# Reshaping an antibody against an NfeD-like domain

The target was an NfeD-like C-terminal domain-containing protein from Lactobacillaceae.

Target sequence: MQGDYLDQRLIGRQFTISATDLSVGATFYGILYHLNATQDLRVGDVVEVIHADQHGLTVRVVTAD

Starting antibody Fv, numbered sequentially along each chain: VH: EVQLVESGGGLVQPGGSLRLSCAASGFDFDSVRMHWVRQAPGKGLEWVASIYPGSGITYYADSVKGRFTISADTSKNTAYLQMNSLRAEDTAVYYCARTVYDPETGGENTYWGQGTLVTVSS VL: DIQMTQSPSSLSASVGDRVTITCRASQSVRNDLAWYQQKPGKAPKLLIYSASKLQSGVPSRFSGSRSGTDFTLTISSLQPEDFATYYCQQQHKSPYTFGEGTKVEIK

Nothing was measured in a lab: every structure and outcome here was a computer prediction.

## The heavy-chain loops and their light-chain neighbors

We begin with VH G54S and VH Y59P, both in CDR-H2. The predicted outcome for binding was a steep decline. VH G54 had grazed the target's Q8 and R9, and VH Y59 its G12, Q14 and E48. The variant could not be placed reliably, perhaps because losing a flexible glycine or adding a rigid proline strained the backbone.

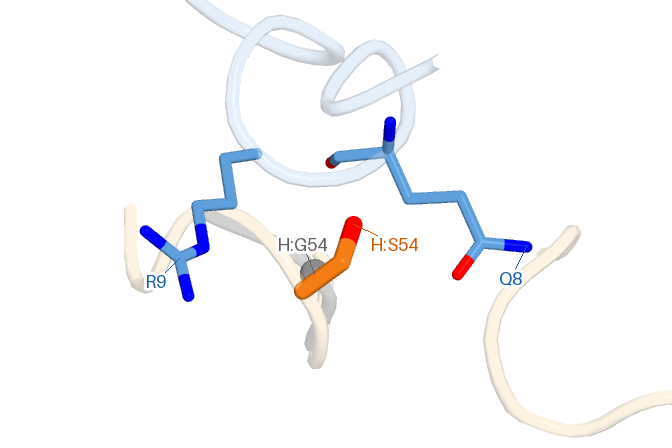
VH G54S, overlaid on the earlier pose near target Q8 and R9, with the old side chain gray, the new one orange and target residues blue. Only one of the repeated predictions is pictured each time, with dashes for its possible hydrogen bonds; the text counts only contacts that most of the models share.

With VH D28T, VH Y101F and VL D32Y in place, the target was predicted to be engaged better than by the running best. In CDR-L1, VL Y32 traded a salt bridge to target R60 for packing against R60 and V61, plus hydrogen bonds to Q39 and the V61 backbone. In CDR-H3, VH F101 kept target I50 but exchanged H51 and T58 for R60. VH T28 lost the hydrogen bond to target Q8, and VH R33 its salt bridge to target E48. The tyrosine's broader contact may have outweighed these losses, and all three changes were carried forward.

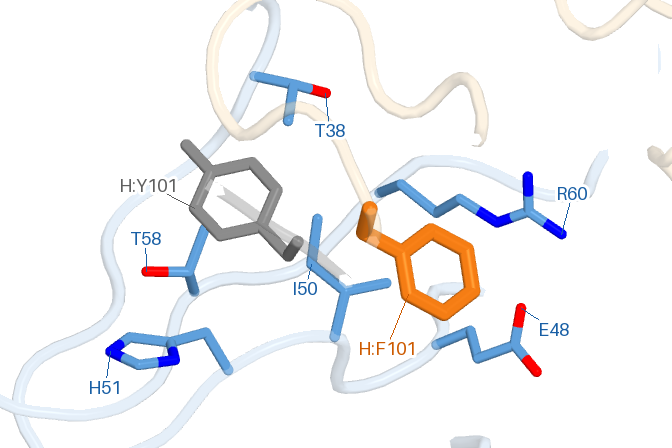
VH Y101F among target T38, E48, I50, H51, T58 and R60.

The short version for VH D30R, VH G106Y and VL H92M: likely better predicted binding. In CDR-H1, VH R30 lay against target Y5 and Q8, where aspartate had made little contact. VH Y106 reached target A37 and T38, giving up glycine's backbone hydrogen bond to R60. In CDR-L3, VL M92 still rested on target V62 but lost the hydrogen bond to it, while its own backbone bonded to target R60. VH R33 regained its salt bridge, and this became the running best.

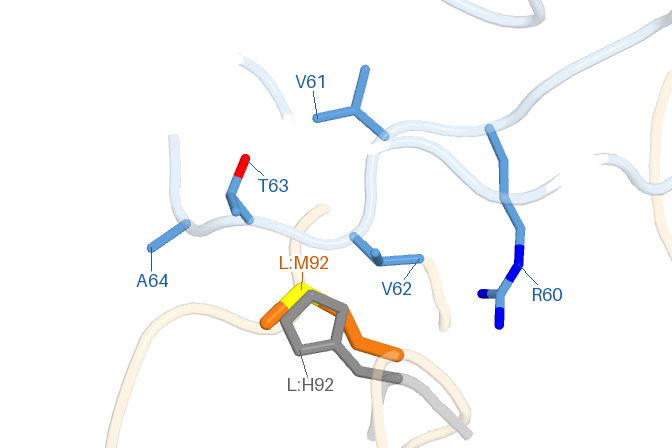
VL H92M beside target R60 through A64.

## CDR-L1 and CDR-L3 along the target's tail

With VH R30Y and VL R30S, predicted engagement faded sharply. VL R30 had stretched across target Q39, V61 and D65, hydrogen bonding to Q39 and the T63 backbone. Serine, apparently too short, only brushed Q39, and nearby VL S28 lost target A64 and D65. VH Y30 kept target Q8 but not Y5, and new contacts elsewhere did not compensate.

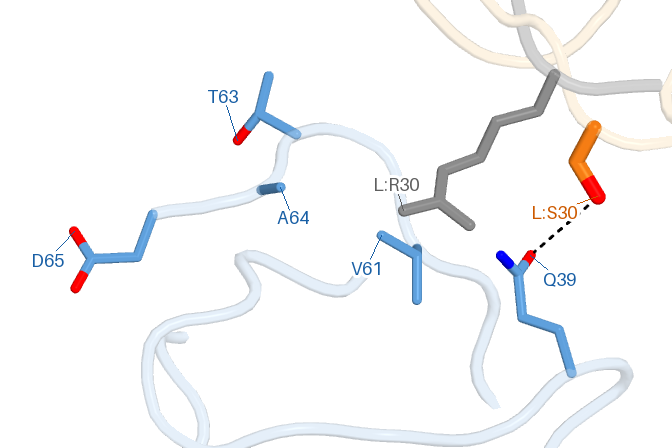
VL R30S with target Q39, V61, T63, A64 and D65.

In the model, VH S31R, VH S55F and VL R30G appeared to leave the binder far worse at binding. No dependable pose emerged. VH S31 had been marginal, but the other changes removed the serine that bonded to target I11's backbone and the arginine along the target's tail. Either loss could have mattered.

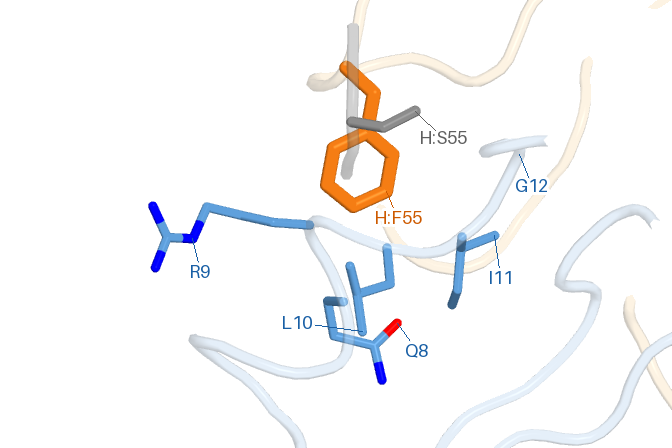
VH S55F beside target Q8 through G12.

The predicted outcome of VH R30D, VH Y106G and VL M92L was a complex about as stable as before. The VH reversions gave up target Y5, A37 and most contact with T38, while VL L92 reproduced methionine's contacts. That suggested the earlier gain came mainly from putting an aliphatic side chain against the target's hydrophobic V62.

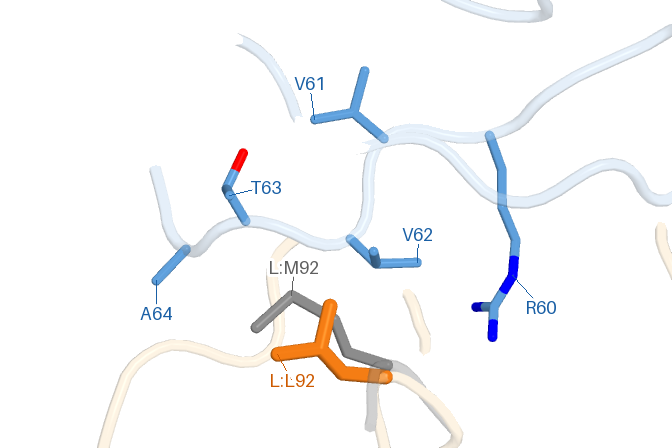
VL M92L next to target R60 through A64.

Next came VH S31Y and VL R30T, and the computed outcome for binding was a large decline. There was no trustworthy structure to inspect. Threonine presumably lacked arginine's reach toward target T63 and D65, though tyrosine might also have crowded target Q8 and I11.

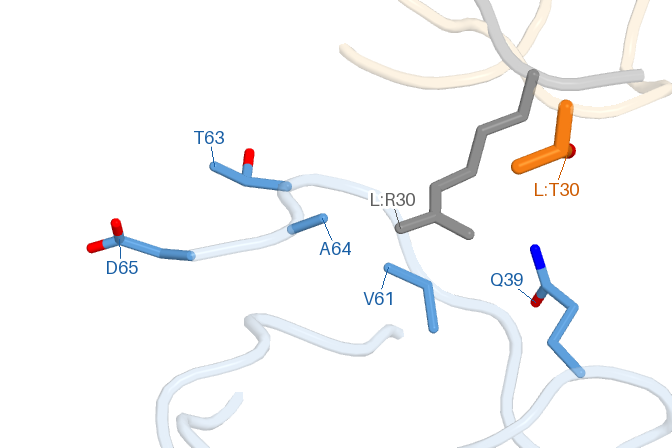
VL R30T with target Q39, V61, T63, A64 and D65.

## Around the target's I50 and R60

With VH R33D and VH E108W in place, modelled engagement was far worse than with the running best. VH R33 had formed a salt bridge with target E48, while VH E108 paired with target R60 and leaned on I50. The variant had no convincing pose. An aspartate facing target E48 could have been repelled, but the two changes could not be separated.

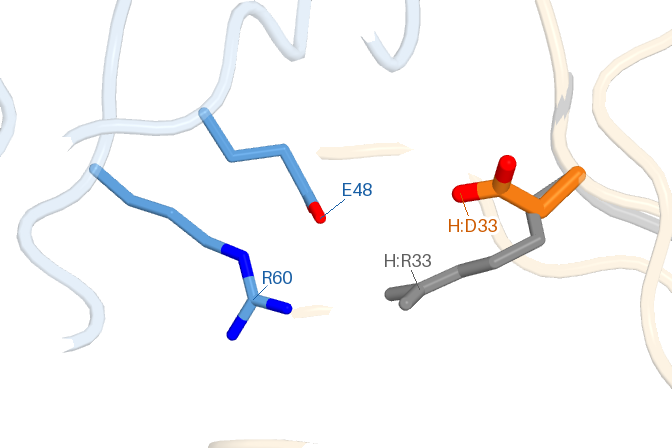
VH R33D, overlaid on the earlier pose near target E48 and R60.

The short version for VH F101W, VH E108D and VL R30G: much worse predicted binding. These enlarged the ring resting on target I50, H51 and T58, shortened the acid beside target R60, and again removed the CDR-L1 arginine. Without a reliable pose, their individual roles stayed unclear.

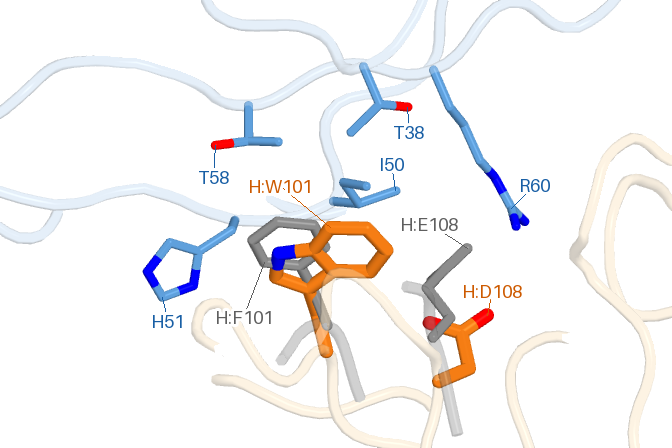
VH F101W and VH E108D among target T38, I50, H51, T58 and R60.

For VH F101Y, VH E108Y and VL M92G, computed engagement faded. VH Y101 preserved phenylalanine's contacts, and VH Y108 kept target I50 without the salt bridge. VL G92 scarcely reached target R60 and V62, and packing on target A37, E48 and A64 disappeared elsewhere. Thinner packing was a plausible cause.

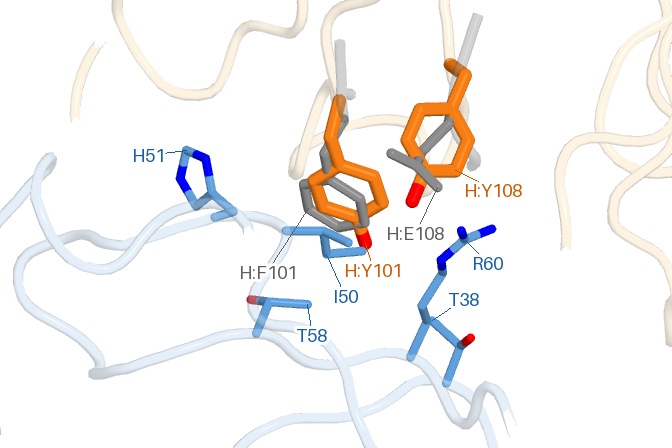
VH F101Y and VH E108Y among target T38, I50, H51, T58 and R60.

In the model, VH F101Y, VH E108L and VL M92H appeared to leave the binder much worse at binding. The acid facing target R60 was gone, and a more polar side chain had returned at the position facing target V62. The placement was too uncertain for contacts to explain the size of the drop.

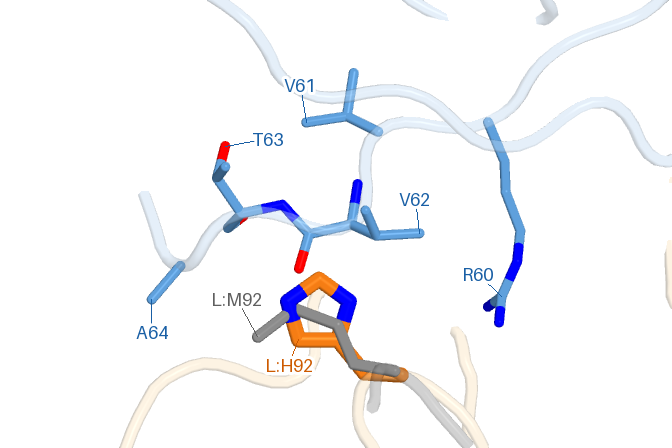
VL M92H beside target R60 through A64.

The predicted outcome of VH S31G and VL M92L was essentially unchanged stability, so the running best stayed. VH G31, like serine, only skimmed the target near I11. Leucine again held target V62 and kept the backbone hydrogen bond to R60, making it a credible substitute for methionine.

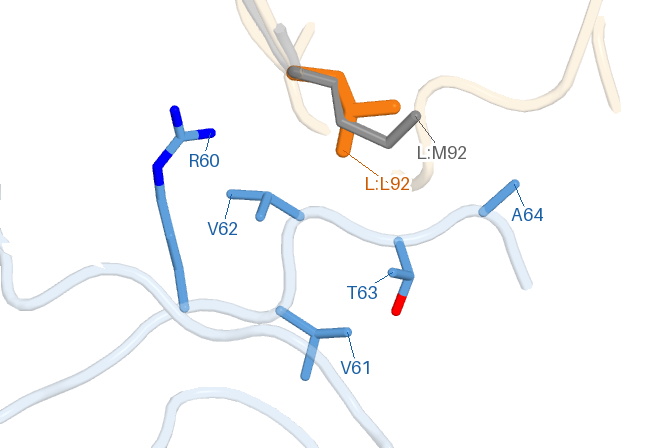
VL M92L with target R60 through A64.

Then came VH Y52L, VH E108M and VL Y32R. The predicted outcome for binding was a severe decline, with no settled pose. VH Y52 had covered target I11, G12 and E48, hydrogen bonding to the last, and VL Y32 had similarly combined packing with hydrogen bonds. Losing those rings may have hurt, as may adding a positive charge beside target R60 while removing its acidic partner.

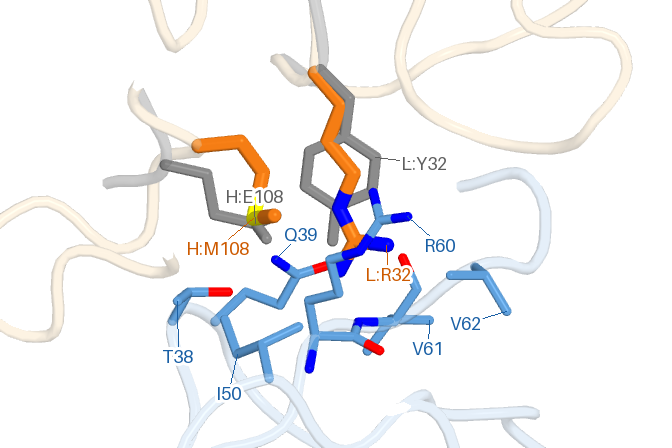
VL Y32R and VH E108M, overlaid on the earlier pose near target T38, Q39, I50 and R60 through V62.

With VH R30D, VH E108L and VL M92G in place, the target was predicted to be engaged worse than by the running best. VH D30 lost target Y5, which had been tolerated before. VH L108 retained target I50 but no salt bridge, and VL G92 again left target V62 nearly bare, consistent with a need for a side chain there.

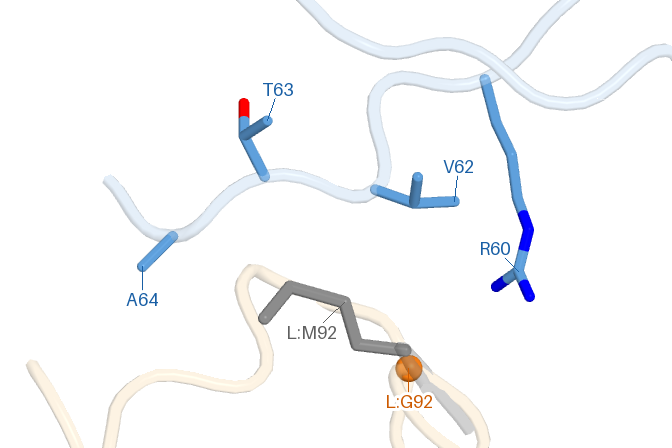
VL M92G near target R60, V62, T63 and A64.

## Where the light chain meets CDR-H3

The short version for VH Y106A and VL Y32W: likely worse modelled binding. Alanine surrendered most contact with target A37 and T38, although glycine had been tolerated there. VL W32 kept the bond to target V61's backbone, but neither it nor VL R30 now hydrogen bonded to target Q39. Tyrosine's hydroxyl may have suited that polar spot better.

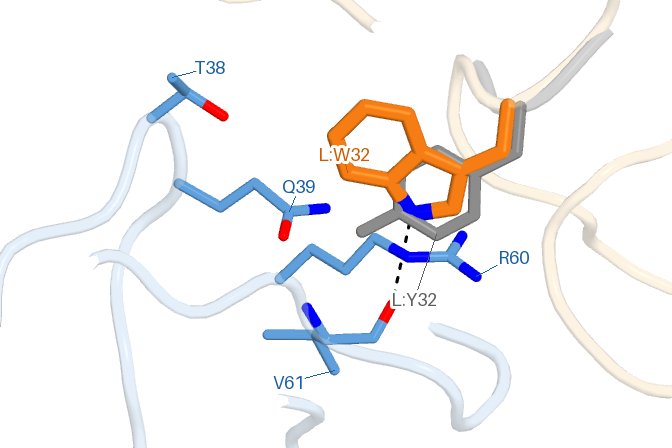
VL Y32W among target T38, Q39, R60 and V61.

With VH F101Y and VL R30Y, predicted engagement fell away steeply, leaving no credible pose. Tyrosine had previously fitted at VH 101, so suspicion fell on VL 30. A neutral ring probably could not replace the long, positive side chain beside target D65.

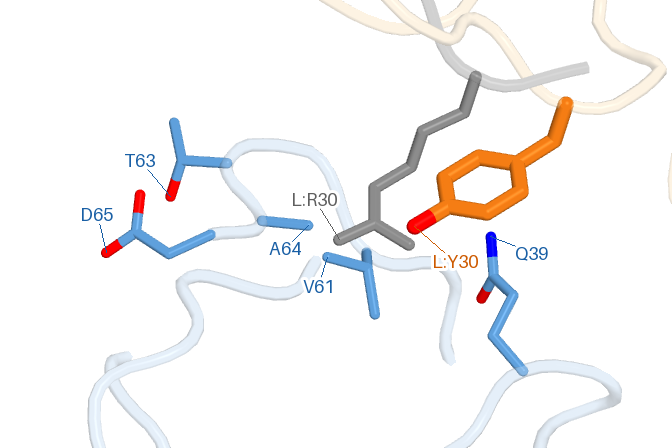
VL R30Y with target Q39, V61, T63, A64 and D65.

In the model, VH E108W and VL Y96D appeared to leave the binder better at binding, and both were kept. VH W108 lay against target I50 without the R60 salt bridge, and VL 96 made no lasting target contact before or after. VH F101 gained target T38 and VL M92 gained target T63, while the salt bridge to target E48 and some packing on E48 and A37 vanished. These contacts did not clearly explain the improvement. Perhaps the new aspartate made up for the lost negative charge.

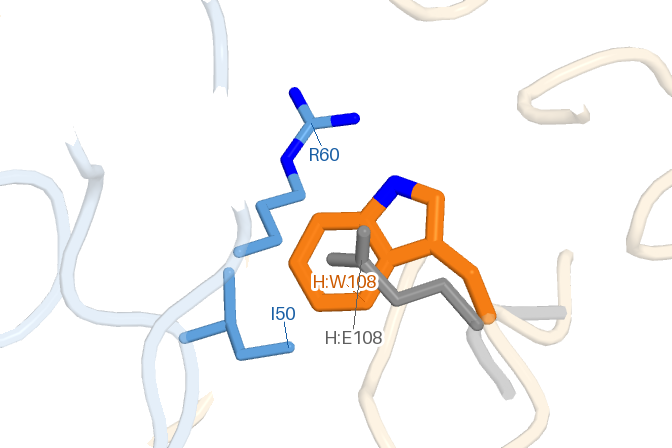
VH E108W beside target I50 and R60.

The predicted outcome of VL V29I and VL M92Y was a strongly destabilized complex, with no reliable placement. VL V29 had made no stable target contact, whereas VL M92 had nestled against target V62 and T63. Tyrosine may have been too bulky there, or isoleucine may have shifted CDR-L1.

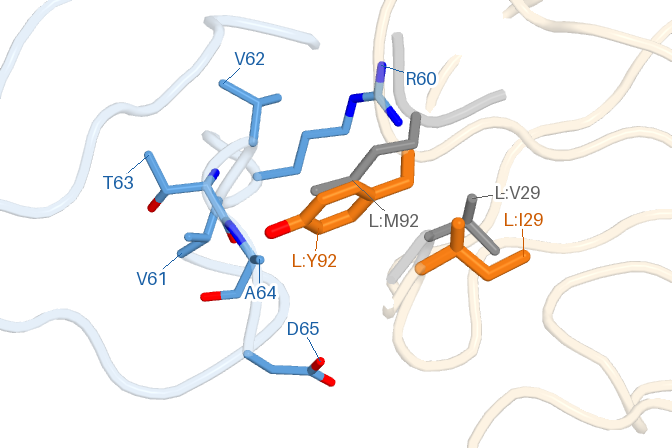
VL M92Y and VL V29I, overlaid on the earlier pose near target R60 through D65.

## The whole interface

The best design carried VH D28T, D30R, Y101F, G106Y and E108W, with VL D32Y, H92M and Y96D. It was predicted to bind far better than the start, through a confidently modelled interface.

Its sequence: VH: EVQLVESGGGLVQPGGSLRLSCAASGFTFRSVRMHWVRQAPGKGLEWVASIYPGSGITYYADSVKGRFTISADTSKNTAYLQMNSLRAEDTAVYYCARTVFDPETYGWNTYWGQGTLVTVSS VL: DIQMTQSPSSLSASVGDRVTITCRASQSVRNYLAWYQQKPGKAPKLLIYSASKLQSGVPSRFSGSRSGTDFTLTISSLQPEDFATYYCQQQMKSPDTFGEGTKVEIK

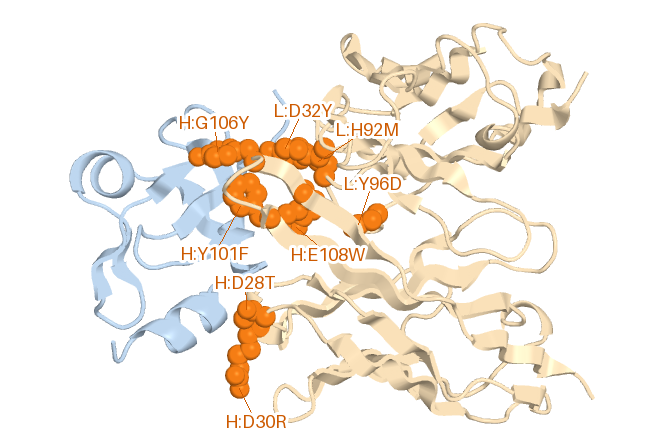
The whole final complex, with the target pale blue, the binder pale orange and side chains that differ from the start as orange spheres.

So what did this target want? Along its tail, the predictions favored arginine at VL 30, tyrosine at VL 32, and methionine or leucine at VL 92. Every variant replacing VL R30 fared far worse, although each carried other changes too. VL S28 and framework VL R66 added polar contacts with target D65.

Around target I50, the predictions favored phenylalanine at VH 101 and, when paired with VL D96, tryptophan at VH 108, so the salt bridge from VH 108 was dispensable. VH Y52 and VH S55 supplied hydrogen bonds to target E48 and I11, while VH 30 and VH 106 seemed more forgiving.

The things to avoid, all inferred from combined changes, were losing VL R30, putting glycine or a ring at VL 92, swapping VL Y32 for arginine or tryptophan, facing target E48 with an acid, and disturbing CDR-H2.